# A nanobody against a MarR family regulator

The nanobody covered a mostly helical surface of its target, a MarR family transcriptional regulator from Eubacteriales Family XII. Incertae Sedis. There, nonpolar side chains lay beside a glutamate, a lysine and an asparagine. All structures and binding outcomes here were computational predictions, and none came from an assay.

Target: MEPKKEVLNHLLVVMFNQILNIEEKALKKGPYKNLTLGELHVIEAIGYDATLTMSTIATKLDVTVGTLTIAMNNLVKKGYVSRVRSETDRRVVLICLTDLGQEAFMHHSAFHKEMINFTLSVLNPEEGDVLIRALEKMTAYFNQKYLE

Starting nanobody: QVQLVESGGGLVQAGGSLRLACIASGRTSSLYAMAWFRQAPGKEREFVAAIGLILGLTYYGESVKGRFTISRDNAKNTVYLQMNRLKPEDTAVYFCAAALDYTYDYSDLSKYDFWGQGTQVTVSS

Backbone model:
Amino acid sequence: MEPKKEVLNHLLVVMFNQILNIEEKALKKGPYKNLTLGELHVIEAIGYDATLTMSTIATKLDVTVGTLTIAMNNLVKKGYVSRVRSETDRRVVLICLTDLGQEAFMHHSAFHKEMINFTLSVLNPEEGDVLIRALEKMTAYFNQKYLE
Amino acid sequence: QVQLVESGGGLVQAGGSLRLACIASGRTSSLYAMAWFRQAPGKEREFVAAIGLILGLTYYGESVKGRFTISRDNAKNTVYLQMNRLKPEDTAVYFCAAALDYTYDYSDLSKYDFWGQGTQVTVSS
């Protein structure tokens, strides 16, 4: 592997693991310690003020509805999520956040914003612009090739 | 409902130091950022420093970078501003501010939901 490719491989793996570790530590230090990271990401996918079907949420997370059902049942049991009937078709069951789920969502949203501000604070404006362009190109390529 | 009370202001000679404190009370668990702003007579309110309340990351206005330090004591719901090597141009009323949502632009006054009454800092030459 070329030296540049070896450095990038190492940095990407290290950065990804560092971000996940920081996210988990922030969760465990806060008031929502009974959530796993996976459950927190489900809360994020549901959205603060939305009502969604299981299939919509599963599509957002790129998981099966069966896999999502386990996490969703735990979230309902823990009091973060509730199931409601659609007002337009009462046979349809929708998912939304409870007040507690909305609090967890806001805490997680604030964590992401603070982390992004930290990331930008270590870069000068030119470095930030280059990083954004590089990430946009990579994300578009991955979406086109693998996540369509 | 959050109340912010500043303290620690006063008169100090140039080159001296002061430590401001801002004590938050009420529903403080809903706060995600706190900041200090200052306002000299006849001037607009100026950003001084901010701290995020989840990770503790700090941010400074250019005119105070290297001289001022913002910090927090979560056990006391208190944010401090240590001001060193004070200059006459640091003379102002210093205001504590707090936000219900974390903002990317700490210097934007409109992003802060709660404000203290302010404490006067006067730096004499």

Numbering ran sequentially along each chain, without an antibody scheme. Initially, the binder's CDR2 loop hydrogen-bonded through its backbone to target Glu114, CDR3 met target Lys113, Ile116 and Asn117, and CDR1 touched target His107 and Ala110.

## Gly52Ser

Between the starting design and the Gly52Ser variant, the better predicted binder was the starting design. Gly52 in CDR2 had grazed target Glu114, and the variant could not be placed reliably. Serine may have crowded the loop or altered its backbone shape.

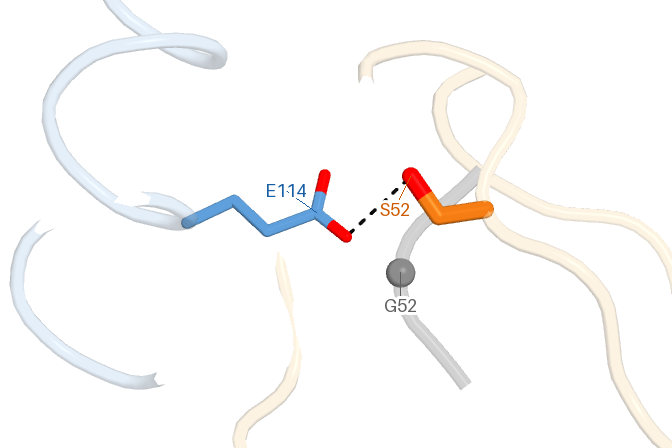
Gly52Ser near target Glu114, with the old side chain gray, the new one orange and the target blue. Only one of the repeated predictions is pictured each time, with dashes for its possible hydrogen bonds; some don't hold up in repeat predictions, and the text doesn't count them.

## Leu55Asp + Leu57Tyr

With Leu55Asp + Leu57Tyr, the binder was predicted to rank below the starting design. In CDR2, Leu55 had rested against target Phe111, Glu114 and Met115, and Leu57 against Glu114 and Phe118. No dependable pose emerged. Aspartate plausibly suited this greasy, acidic patch poorly, though the changes were not separated.

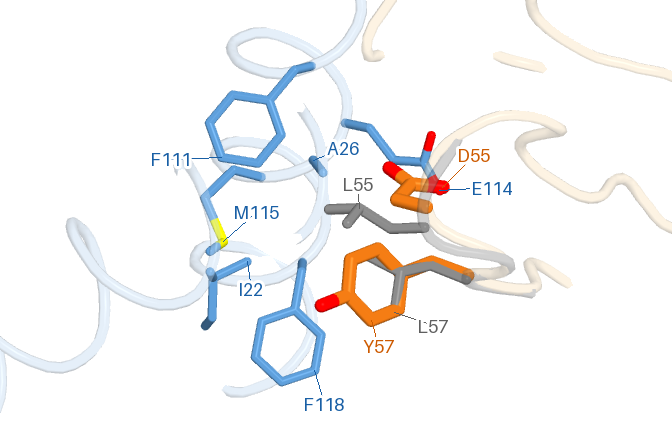
Leu55Asp + Leu57Tyr overlaid on the earlier pose, near target Phe111, Glu114, Met115 and Phe118.

## Tyr104Arg

With Tyr104Arg, the modelled hold on the target loosened. The CDR3 tyrosine had lain against target Lys113 and Ile116. Arginine's placement was uncertain, but a positive charge beside that lysine could have been unfavorable.

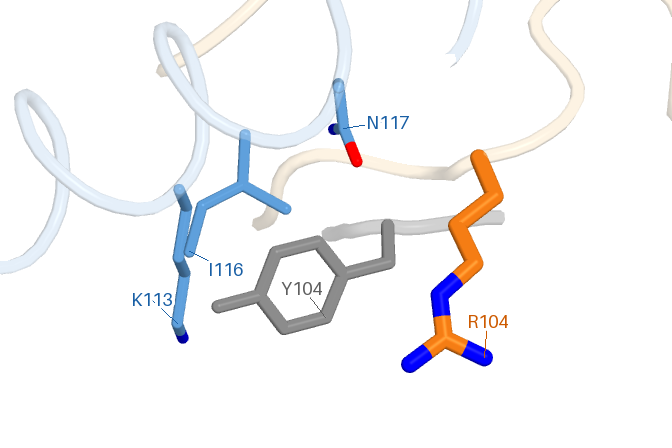
Tyr104Arg near target Lys113, Ile116 and Asn117.

## Ile54Phe + Asp101Glu

Predicted binding after Ile54Phe + Asp101Glu was weaker. Ile54 in CDR2 had fitted against target Ala110 and Phe111, while Asp101 in CDR3 formed a salt bridge with target Lys113. Either larger replacement might have spoiled the fit, but no reliable pose showed how.

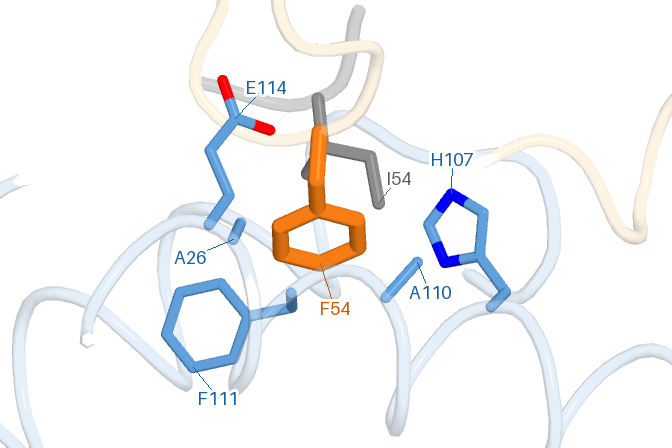
Ile54Phe near target His107, Ala110 and Phe111.

## Leu55Trp

Introducing Leu55Trp lowered the computed affinity. Leucine's contacts with target Phe111, Glu114 and Met115 gave way to an uncertain pose. Tryptophan is also hydrophobic, so size and shape probably mattered here.

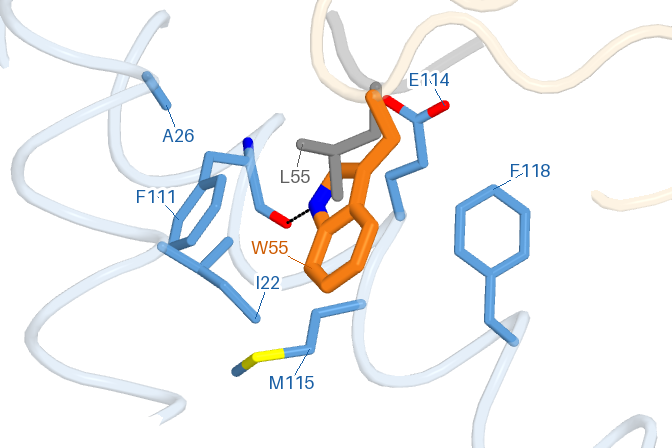
Leu55Trp near target Ile22, Phe111, Met115 and Phe118.

## Tyr32Thr + Leu57Phe

Between the starting design and the Tyr32Thr + Leu57Phe variant, the better predicted binder was the variant, by far. Phe57 kept leucine's contacts with target Glu114 and Phe118 and also reached Asn117 and Ser121. In CDR1, Thr32 retained target Ala110 but released His107. Binder Ser29 gained target Pro31, while binder Tyr59 and Tyr102 stopped packing against target Asn117.

The broader ring may have covered the helix better, although the smaller threonine could also have helped. Both changes were carried forward.

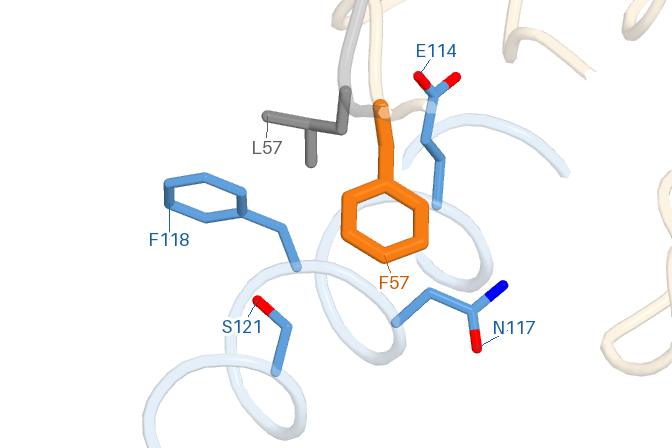
Leu57Phe near target Glu114, Asn117, Phe118 and Ser121.

## Ser29Ile

With Ser29Ile, the binder was expected to rank below the best design so far. This CDR1 position still touched target Pro31, but contact with target Asn117 passed from binder Phe57 to Tyr59. The branched side chain may have shifted how the nanobody sat.

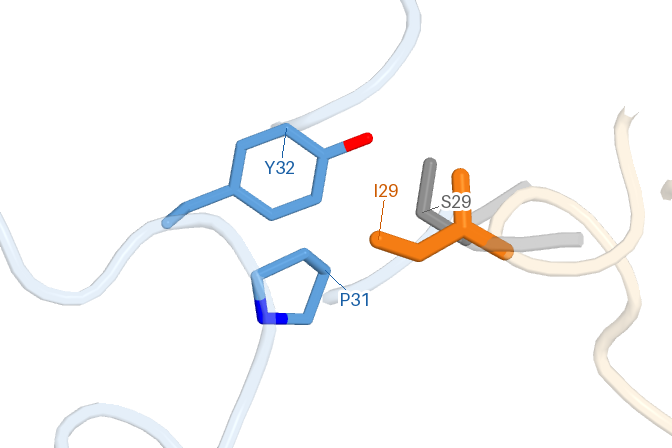
Ser29Ile near target Pro31 and Tyr32.

## Ile54Tyr + Phe57Ser

With Ile54Tyr + Phe57Ser, the predicted hold loosened greatly. Ile54 had met target His107, Ala110 and Phe111, and Phe57 had stretched from target Glu114 to Ser121. The variant had no trustworthy pose. Crowding at the first position and lost packing at the second were both plausible.

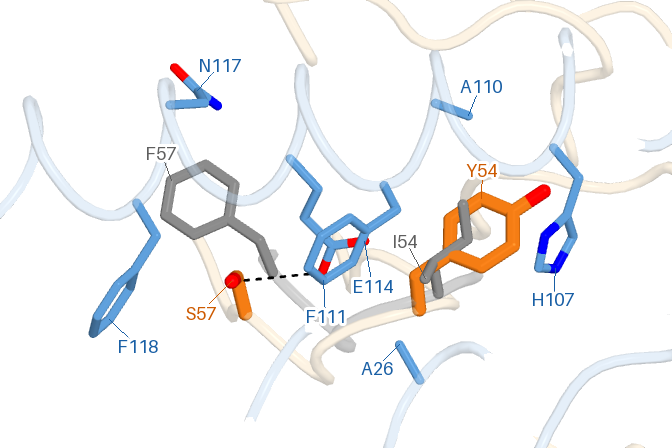
Ile54Tyr + Phe57Ser near target Ala110, Phe111, Glu114 and Phe118.

## Phe57Leu + Tyr102Phe

Computed binding after Phe57Leu + Tyr102Phe was much weaker. Leu57 kept target Glu114 and Phe118 but lost Asn117 and Ser121. In CDR3, Phe102 preserved the packing against target Ala110, Lys113 and Glu114 but, lacking a hydroxyl, lost the hydrogen bond to Asn117. Both changes thus withdrew from Asn117, and their shares of the cost stayed unresolved.

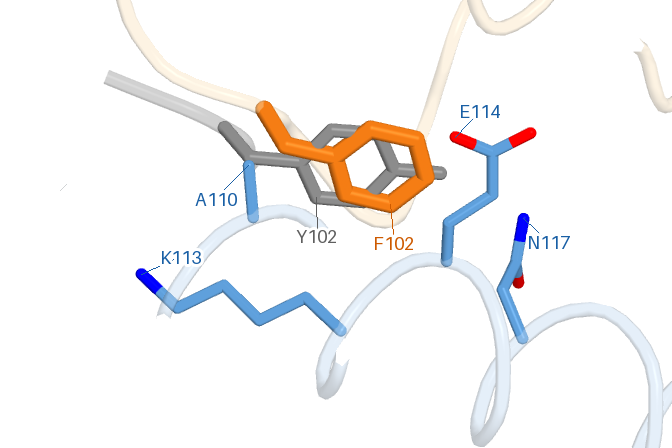
Tyr102Phe near target Ala110, Lys113, Glu114 and Asn117.

## Ser29Phe + Phe57Leu

Introducing Ser29Phe + Phe57Leu sharply lowered the predicted affinity. The pair added bulk where serine had met target Pro31 and removed the ring that reached target Asn117 and Ser121. New contacts could not be assigned, and either change could have been responsible.

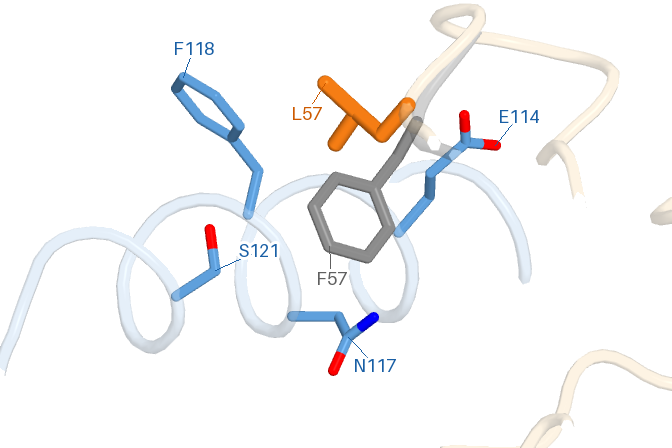
Phe57Leu near target Glu114, Asn117, Phe118 and Ser121.

## Phe57Ile + Tyr102Asn

Between the Phe57Ile + Tyr102Asn variant and the best design so far, the latter was predicted to bind far better. Like leucine, Ile57 missed target Asn117 and Ser121. Asn102 gained a backbone hydrogen bond to target Lys113 but lost the Glu114 packing and Asn117 bond. Binder Thr103 gained a backbone bond to target Asn117, and binder Ser29 left target Pro31. The new bonds apparently could not make up for two aromatic rings.

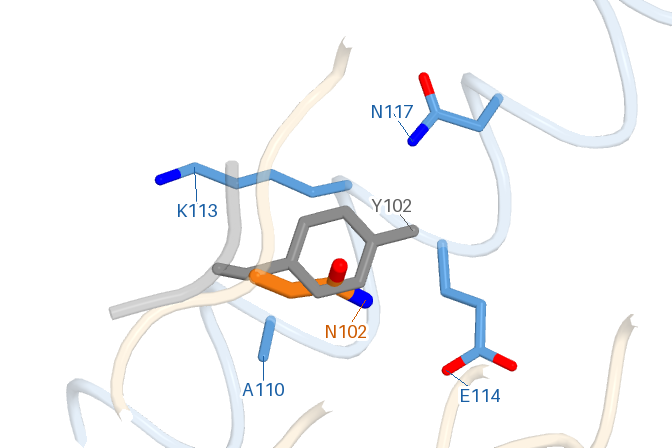
Tyr102Asn near target Ala110, Lys113, Glu114 and Asn117.

## Tyr102Trp + Tyr106Gly

With Tyr102Trp + Tyr106Gly, the binder was predicted to rank roughly alongside the best design so far. Trp102 still covered target Ala110, Lys113 and Glu114, trading the Asn117 hydrogen bond for a backbone bond to Lys113. Gly106, also in CDR3, gave up only a glancing contact with target Asn117. Another aromatic residue therefore seemed tolerable at 102, but the pair was not kept.

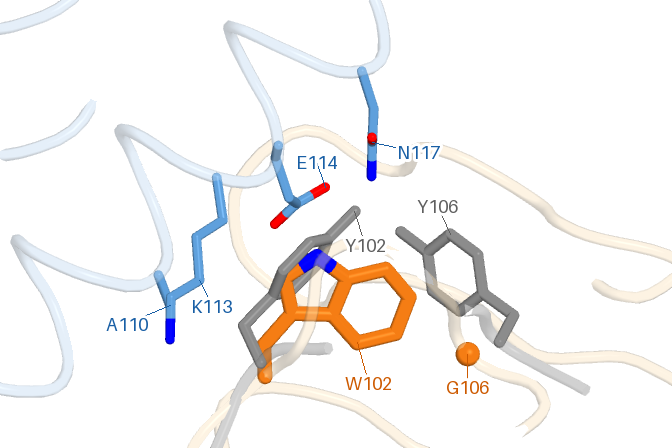
Tyr102Trp + Tyr106Gly near target Ala110, Lys113, Glu114 and Asn117.

## Arg27His

With Arg27His, the modelled hold tightened. The CDR1 arginine had only brushed target Glu103, whereas histidine lay against it and formed a hydrogen bond. A compact polar ring may have suited that spot better than a long, flexible cation. The change was carried forward.

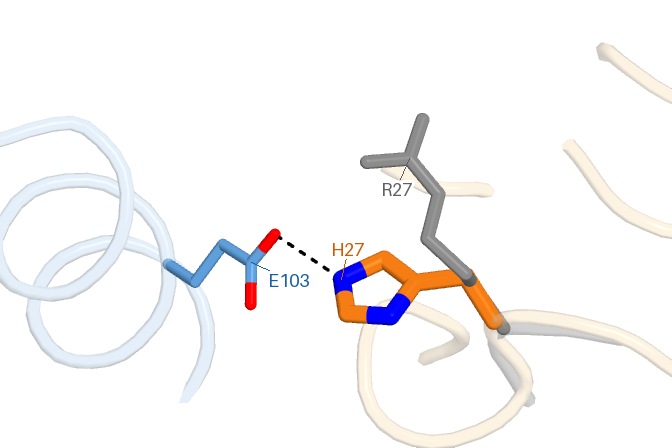
Arg27His near target Glu103.

## Ser30Ala + Leu55Glu

Expected binding after Ser30Ala + Leu55Glu was far weaker. Ser30 in CDR1 had skimmed target Glu103, while Leu55 had nestled among target Phe111, Glu114, Met115 and Phe118. Without a reliable pose or separate changes, the cause stayed open, though a carboxylate in that patch was the likelier one.

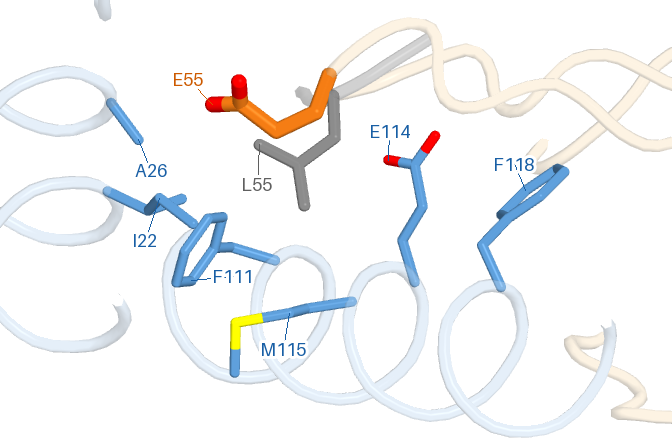
Leu55Glu near target Phe111, Glu114, Met115 and Phe118.

## Lys111Glu

Introducing Lys111Glu into the binder greatly lowered its computed affinity. This CDR3 lysine had made no lasting target contact, and the variant's placement was uncertain. The contacts did not explain the cost of reversing the charge.

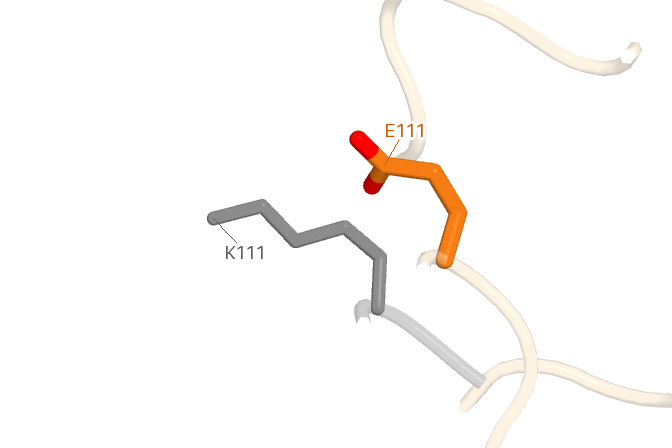
Lys111Glu in the binder, with no target residue close enough to draw.

## Leu100Lys + Tyr106Gly

Between the best design so far and the Leu100Lys + Tyr106Gly variant, the better predicted binder was the variant. In CDR3, Lys100 lightly touched target Met106, where leucine had made no persistent contact. Gly106 lost the hydrogen bond that tyrosine by then made to target Asn117. Binder Tyr104 exchanged packing against Asn117 for a backbone hydrogen bond, and binder Ser29 gained a backbone bond to target Tyr32.

The benefit may have come from the loops resettling. Both changes were carried forward.

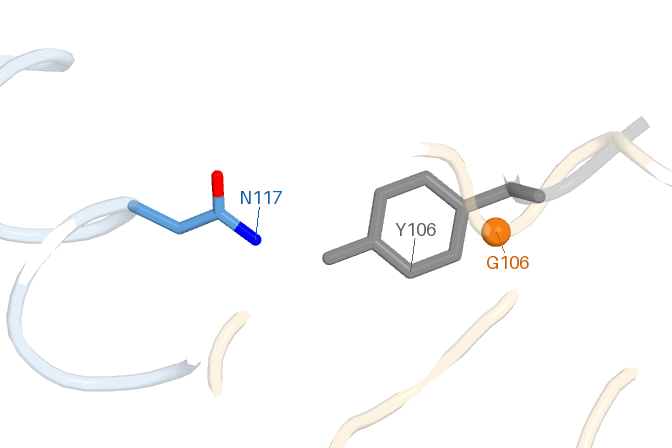
Tyr106Gly near target Asn117.

## Ser107Asn + Leu109Pro

With Ser107Asn + Leu109Pro, the binder was expected to rank about level with the best design so far. Neither CDR3 position held a lasting target contact before or after, and the pair was not kept.

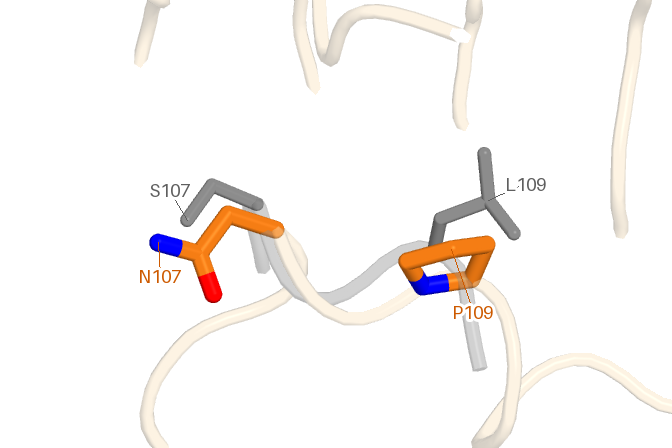
Ser107Asn + Leu109Pro, with no target residue close enough to draw.

## The final design

The best design overall carried Arg27His + Tyr32Thr + Leu57Phe + Leu100Lys + Tyr106Gly. It was predicted to bind far better than the start, and its interface was modelled with confidence.

Final nanobody: QVQLVESGGGLVQAGGSLRLACIASGHTSSLTAMAWFRQAPGKEREFVAAIGLILGFTYYGESVKGRFTISRDNAKNTVYLQMNRLKPEDTAVYFCAAAKDYTYDGSDLSKYDFWGQGTQVTVSS

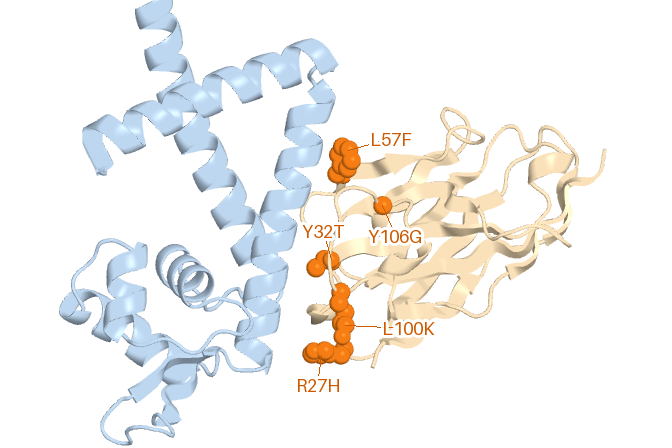
The final complex, with the target pale blue, the binder pale orange and side chains differing from the start as orange spheres.

## What the target wanted from a binder

The predictions favored a CDR2 whose backbone, from positions 54 to 57, hydrogen-bonded to target Glu114. Medium-sized aliphatic residues at 54 and 55 covered the patch around target Phe111, and phenylalanine at 57 extended across target Asn117 and Phe118. Every variant that removed this ring fared far worse, although each also carried a second change.

In CDR3, the favored designs had aspartate at 101 opposite target Lys113, an aromatic residue at 102 and tyrosine at 104 against target Ile116. In CDR1, they had histidine at 27 for target Glu103 and a small serine at 29 beside target Pro31. Binder Thr32, Lys100 and Gly106 were supported only as members of pairs.

The predictions argued against serine at binder position 52, isoleucine at 29, tryptophan at 55, arginine at 104 and glutamate at 111. Paired changes also suggested avoiding acidic side chains at 55 and aromatic ones at 54.